User: The site on this DUF98 domain-containing protein is mostly an exposed sheet, where tyrosines and aliphatic side chains lie among charged ones. How can a binder cover the greasy parts while satisfying their polar neighbours?

Target: MTTDLPNNTASRMLLRSDGSTTLLLESMLETELGVRVIGQQTVRGESIDGSIRDLLEAKPETVLFERYSELETPNGQWVSRNYVVAQIDGMELFLGQLKNHKIPLGKLLMSFKLAAYRKLLGYGAEERPLDGRTVRLPYKHYVICGEAGPKIYIREAFNPNYVTVPENSDPACGS

Starting 71-residue minibinder: MSDSAMFSTFMDFLERFMENPGQADIESLRNMKERLREAEPAPSHPLHPGWPERKARYLRRLEELIREAEQ

Structure prediction before any mutation:
């Protein structure tokens, strides 16, 4: 009866949660995770995907912040890949801290007490080729909404060595 | 619904970055290079044709930016 089953339940909880992805991952893996910034920059609304612009209620001329990063274990193994697009107006102090790229987004949100709630937009898995095999990459995306409206769009994909989605487990279940 | 969403997300970000690289810090440039080394489109992705040549071009540009930042 020895299988890798424990990760299936925890992975479903992670993907369906409207809570902190960072804290859930640290609990699942029993270790602190660091952030590795791949890149960050400002971008005009017209240059990003229109659906993200609409979710943030931003105009084409609005200047936004975008960041691509990874959460990683202490020995450098990636756990999640994260894409963030954020409003700048009214977020300057928070973004100043985030640009320092030493702090995972979820932990910074907790320390600033900024987040009102996370609005889960979707979750699932994508199939990717890897070394001649097909693997499934779990993903989720959501918007963090503050008092004045949507503030941050986040997309997260997870390393299948740490987060799994059961194959064909119950597509018709709907629950 | 986005079978290659995270690959496309990274490549779209990279292309926007390359249009205006600014003063990215050297650690981020090195991380971007390493992430690109691992990037591979699915066979159905629009970037699958010609991917080795496109990947090599972006890697050379990142290496140039890294050398500039080291000076």
């Amino acid at each position: 009866m020895t299988t890798d089953l424990p990760n299936n339940t925890a992975s479903r909880m992670l993907l369906r949660s409207d809570g902190s992805t960072t804290l859930l991952l640290e609990s699942m893996l029993e270790t602190e995770l660091g952030v590795r910034v791949i890149g960050q920059q400002t971008v005009r609304g017209e240059s990003i995907d229109g659906s993200i612009r609409d979710l943030l209620e931003a105009k084409p001329e609005t200047v936004l912040f975008e960041r691509y990063s990874e959460l990683e274990t202490p020995n450098g193994q990636w756990v999640s890949r994260n894409y963030v697009v954020a409003q700048i107006d009214g977020m300057e102090l928070f973004l100043g801290q985030l640009k320092n790229h030493k702090i995972p987004l979820g932990k910074l949100l907790m320390s600033f007490k900024l987040a009102a709630y996370r609005k889960l937009l979707g979750y699932g898995a994508e199939e990717r080729p890897l070394d001649g095999r097909t693997v499934r990459l779990p993903y989720k995306h959501y918007v963090i909404c503050g008092e004045a409206g949507p503030k941050i769009y986040i997309r997260e994909a997870f390393n299948p060595n740490y987060v799994t989605v059961p194959e064909n487990s119950d597509p018709a279940c709907g629950s | 619904m986005s079978d290659s969403a995270m690959f496309s997300t990274f490549m779209d970000f990279l292309e926007r970055f390359m249009e205006n690289p600014g003063q990215a810090d050297i650690e981020s440039l090195r991380n971007m290079k390493e992430r690109l080394r691992e990037a591979e489109p699915a066979p159905s992705h629009p970037l699958h044709p010609g991917w080795p040549e496109r990947k090599a071009r972006y890697l050379r540009r990142l290496e140039e930016l890294i050398r500039e930042a080291e000076q």

Expert: It needs both hydrophobic packing and well-placed polar groups, here offered mainly by two helices. All structures and outcomes are computed, and none is confirmed by experiment. Each trial is compared with the parent, the best design so far.

User: Is the A5G/S8D variant a stronger or weaker binder than the parent?

Expert: Neither: it is predicted to be about on par, so the parent stays. In helix 1, binder Ala5's backbone hydrogen bond to target Glu126 fades to a light touch, while position 8 has no steady contact either way.

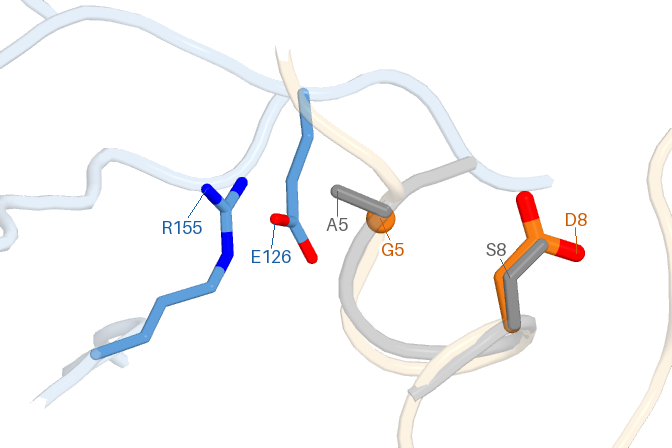
A5G/S8D near target Glu126 and Arg155, with old side chains gray, new ones orange and target residues blue. The close-ups each come from a single predicted structure, whose polar contacts are dashed; the description keeps to bonds found in a majority of the models.

User: Might F17D/E34A be expected to bind more poorly?

Expert: Yes, far poorer binding is expected, and no reliable pose emerges. Binder Phe17 rested against target Gln41, whereas binder Glu34 only grazed target Arg36, making the lost ring the likelier cause.

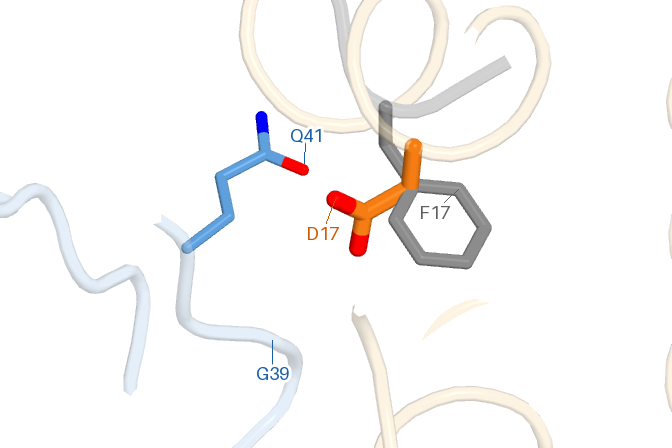
F17D laid onto the parent's pose, beside target Gly39 and Gln41.

User: Does R16K/E40N leave binding unchanged?

Expert: No, predicted binding drops sharply. Lysine keeps binder Arg16's contacts with target Ser47 and Glu66 but loses its hydrogen bond to Tyr83. Arginine's branched tip may reach more partners, though the binder's loop residue 40 also loses faint contacts.

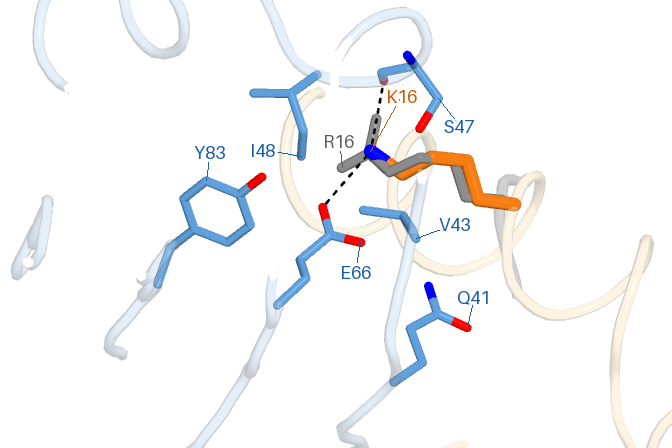
R16K among target Ser47, Glu66 and Tyr83.

User: Is F17K/E27L a weaker or stronger partner for the target?

Expert: Much weaker, the prediction suggests. Binder Lys17 merely brushes target Gln40 and Gln41, and position 27 has no steady contact before or after. A flat ring probably covers Gln41 better than a flexible, charged chain.

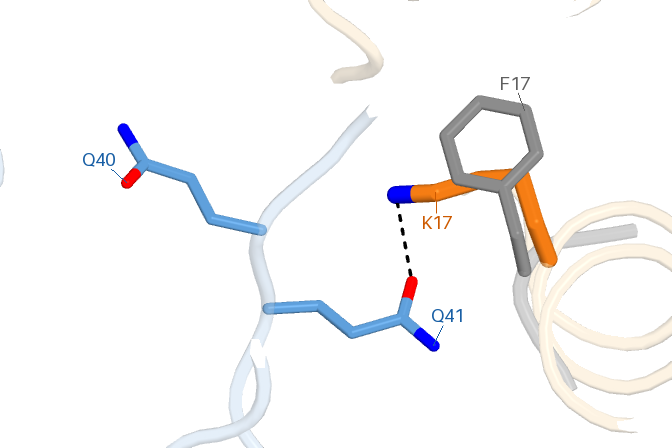
F17K beside target Gln40 and Gln41.

User: Does T9I/R16A bind more strongly or more weakly than the parent?

Expert: Far more weakly, by prediction, with no dependable placement. Binder Thr9 lay against target Tyr68 and Tyr83. Alanine cannot supply binder Arg16's polar network, a plausible cause, but the edits are not separated.

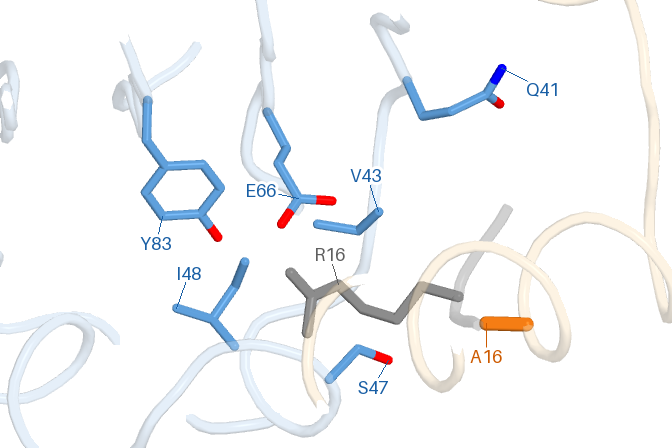
R16A with target Ser47, Glu66 and Tyr83.

User: Should F7Q/F13N/P43F bind more poorly?

Expert: Yes, much poorer binding is expected, and the pose is uncertain. Of these binder residues, only Phe13 had steady contacts, spanning target Gly39, Gln41 and Glu66 through Tyr68. Small, polar asparagine probably cannot cover that patch.

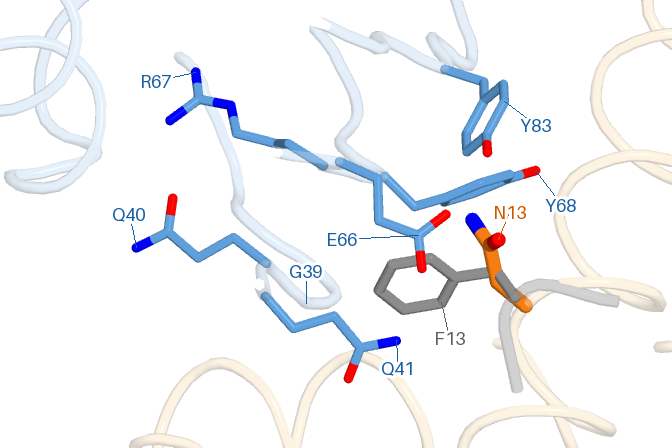
F13N laid onto the parent's pose, near target Gly39, Gln41, Glu66 and Tyr68.

User: Is binding unchanged by F13N/F17T?

Expert: No, computed binding falls steeply, leaving no trustworthy pose. Both binder rings that met target Gln41 are gone, which again suggests that this face of helix 1 depends on aromatic packing.

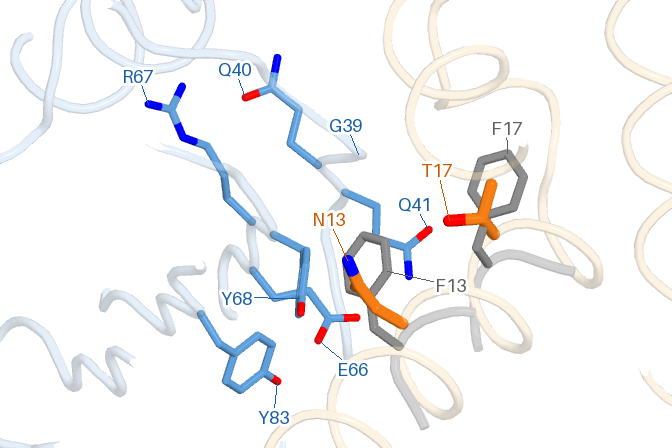
F13N/F17T laid onto the parent's pose, near target Gln41, Glu66 and Tyr68.

User: Is S4P/F7L/P41M a weaker or stronger partner?

Expert: Weaker, as modelled. Binder Pro4 gains a backbone hydrogen bond to target Arg155, while positions 7 and 41 still make little or no contact. Binder Ala5 loses its bond to target Glu126, and binder Thr9 leaves target Tyr68, perhaps outweighing the gain.

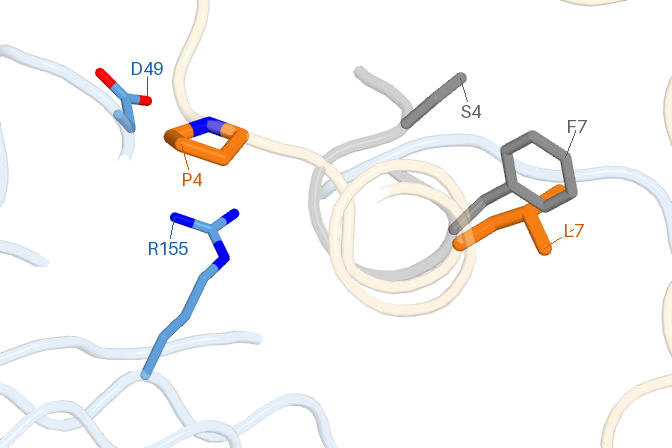
S4P/F7L near target Asp49 and Arg155, with the parent laid onto the new pose.

User: Is F10Y/D25Q/P43Y a stronger or weaker binder?

Expert: Weaker, in the prediction. Binder residue 10 still meets target Tyr68, and neither loop position makes steady contact. However, the pose shifts, and binder Met6 loses target Tyr68 and Arg81. The contacts do not reveal which edit moves it.

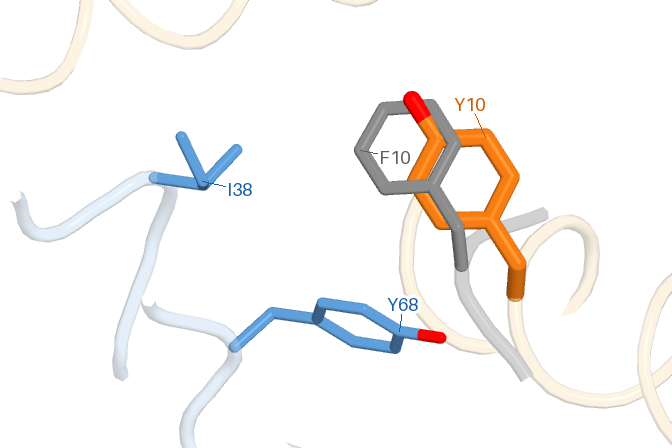
F10Y beside target Ile38 and Tyr68.

User: Might E34I/E38K/E40N bind more poorly?

Expert: Yes, far poorer binding is expected. Binder Glu38, in helix 2, formed a salt bridge with target Arg81, which positively charged lysine cannot replace. That seems the main loss, since positions 34 and 40 had only glancing contacts.

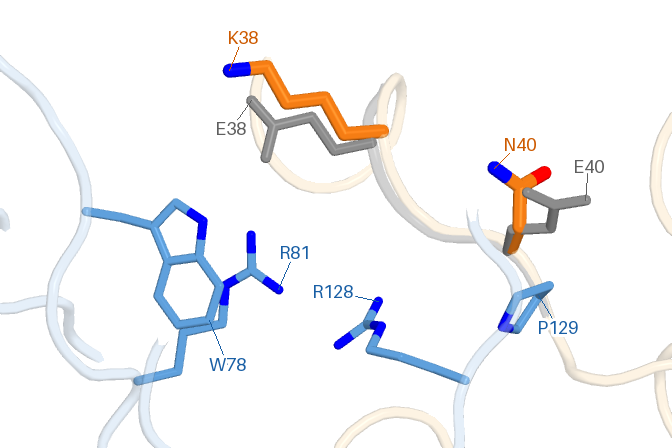
E38K/E40N near target Arg81, Arg128 and Pro129.

User: Does R35H/A42L leave binding unchanged?

Expert: No, predicted binding goes up, and this becomes the parent. Binder His35 keeps arginine's packing against target Ile38, Tyr68 and Arg81 and its hydrogen bond to Tyr68, without holding a full positive charge beside Arg81. Binder Leu42 lies across target Glu127, Arg128 and Pro129, which alanine hardly reached. Either edit, or both, could be responsible.

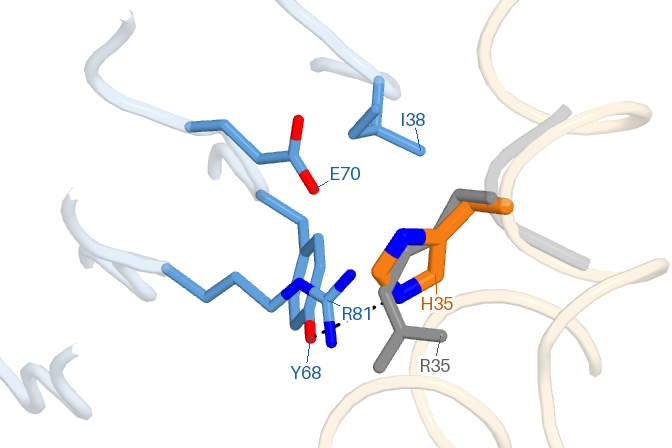
R35H among target Ile38, Tyr68, Glu70 and Arg81.

User: Is S2P/T9I/S28I a weaker or stronger partner?

Expert: Stronger, the prediction suggests, and all three edits carry forward. Binder Ile9 stays against target Tyr68 and Tyr83, giving up the hydrogen bond to Arg155 that threonine made in the parent. Binder Ile28 settles onto target Val37 and Gln40, where serine made little contact, and binder Pro2 only skims target Glu126. Added hydrophobic packing probably helps. Ile9's presence here also points to R16A as the trouble in T9I/R16A.

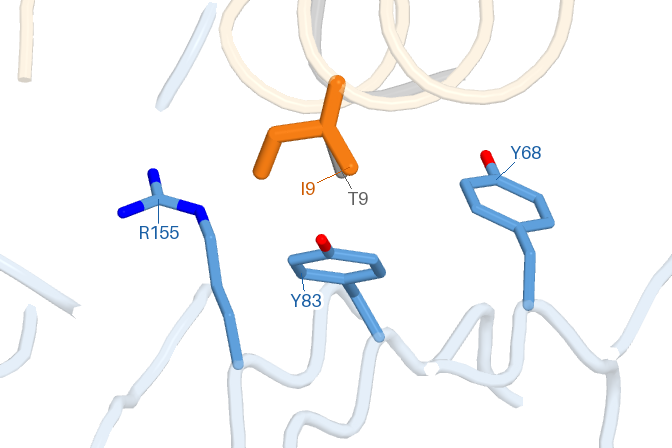
T9I with target Tyr68, Tyr83 and Arg155.

User: Is R16Q/F17L/E38R a stronger or weaker binder than this parent?

Expert: Far weaker, as computed. Binder Gln16 turns to target Gln41, abandoning Ser47, Glu66 and Tyr83. Binder Leu17 and Arg38 make no lasting contact, so the ring packing and the bridge to target Arg81 go too. Any of these losses could matter.

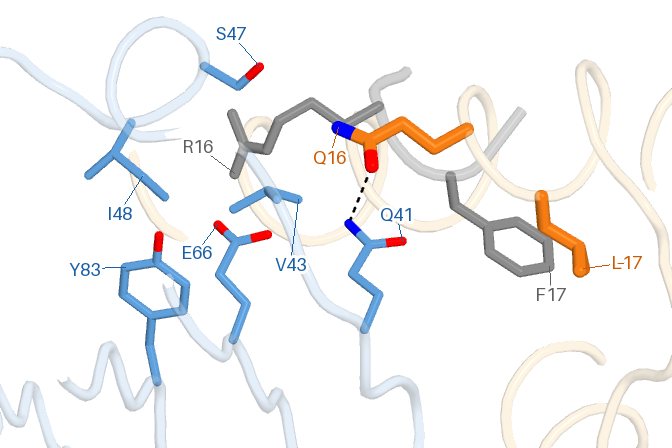
R16Q/F17L near target Gln41, Ser47, Glu66 and Tyr83.

User: Would R16H/I28N/L42A be expected to bind more poorly?

Expert: Yes, poorer binding is expected. Binder His16 hydrogen-bonds to target Ser47 and Glu66 but lacks the salt bridge and the link to Tyr83. Packing at binder positions 28 and 42 also dwindles, so the cost may be shared.

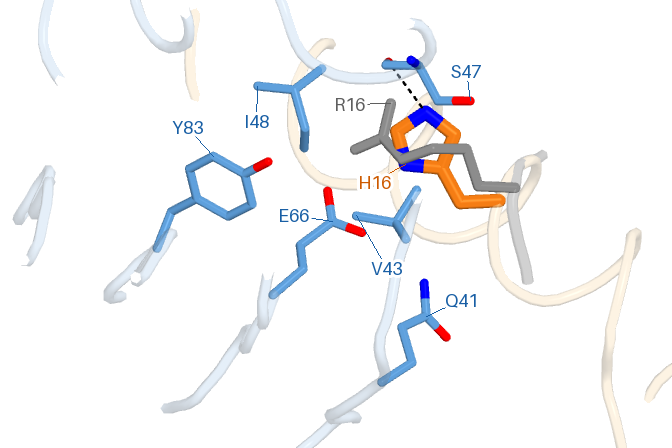
R16H among target Val43, Ser47, Glu66 and Tyr83.

User: Does A5F/M6K/E38L leave binding unchanged?

Expert: No, predicted binding goes far down. Binder Met6 nestled among target residues including Tyr68, Arg81, Arg155 and Ala157, whereas lysine only grazes Glu126, perhaps repelled by those arginines. Binder Leu38 also forfeits the bridge to target Arg81. New packing of binder Phe5 against target Arg155 apparently cannot compensate.

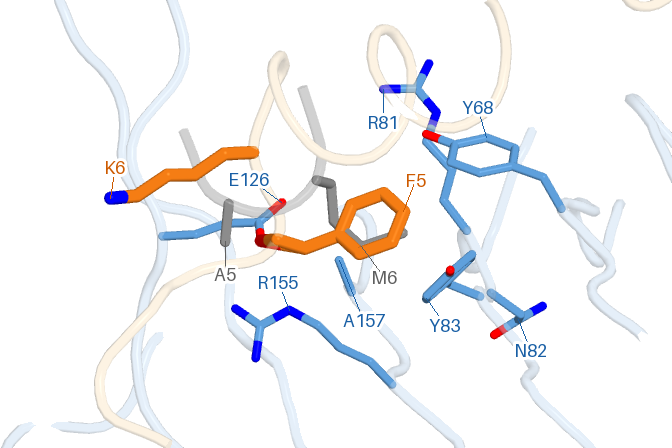
A5F/M6K near target Tyr68, Arg81, Glu126 and Arg155.

User: Which design is best overall, and what does this target want?

Expert: The best carries S2P/T9I/S28I/R35H/A42L and is predicted to bind far better than the start, with a confidently modelled interface.

Its sequence: MPDSAMFSIFMDFLERFMENPGQADIEILRNMKEHLREAEPLPSHPLHPGWPERKARYLRRLEELIREAEQ

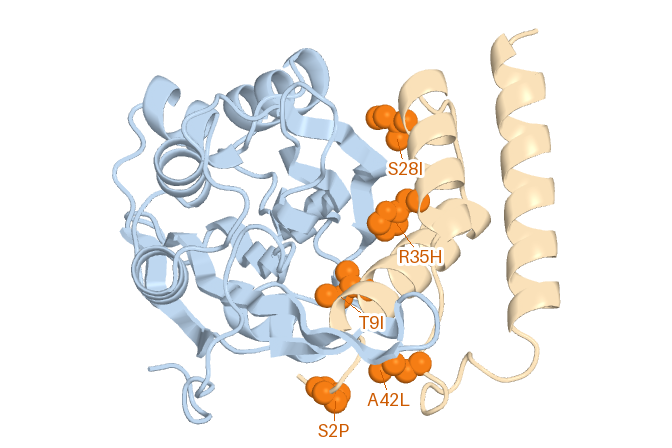
The final complex, with the target pale blue, the binder pale orange and side chains that differ from the start as orange spheres.

On binder helix 1, the predictions favor hydrophobic Met6, Ile9 and Phe10 around target Tyr68, and aromatic Phe13 and Phe17 over target Gln41. They favor arginine at binder position 16, linking target Ser47, Glu66 and Tyr83.

On helix 2, they favor aliphatic Ile28 against target Val37 and Gln40, and largely neutral His35 and acidic Glu38 beside target Arg81. Binder Asn31 and Met32 also cover target Ile38, though neither was varied. In the following binder loop, Leu42 adds packing around target Pro129.

Because the edits came in groups, each preference is an inference. Together, the predictions favor extending hydrophobic contact at the edges, while avoiding replacement of binder Arg16, loss of the rings at 13 and 17, and positive charge near target Arg81.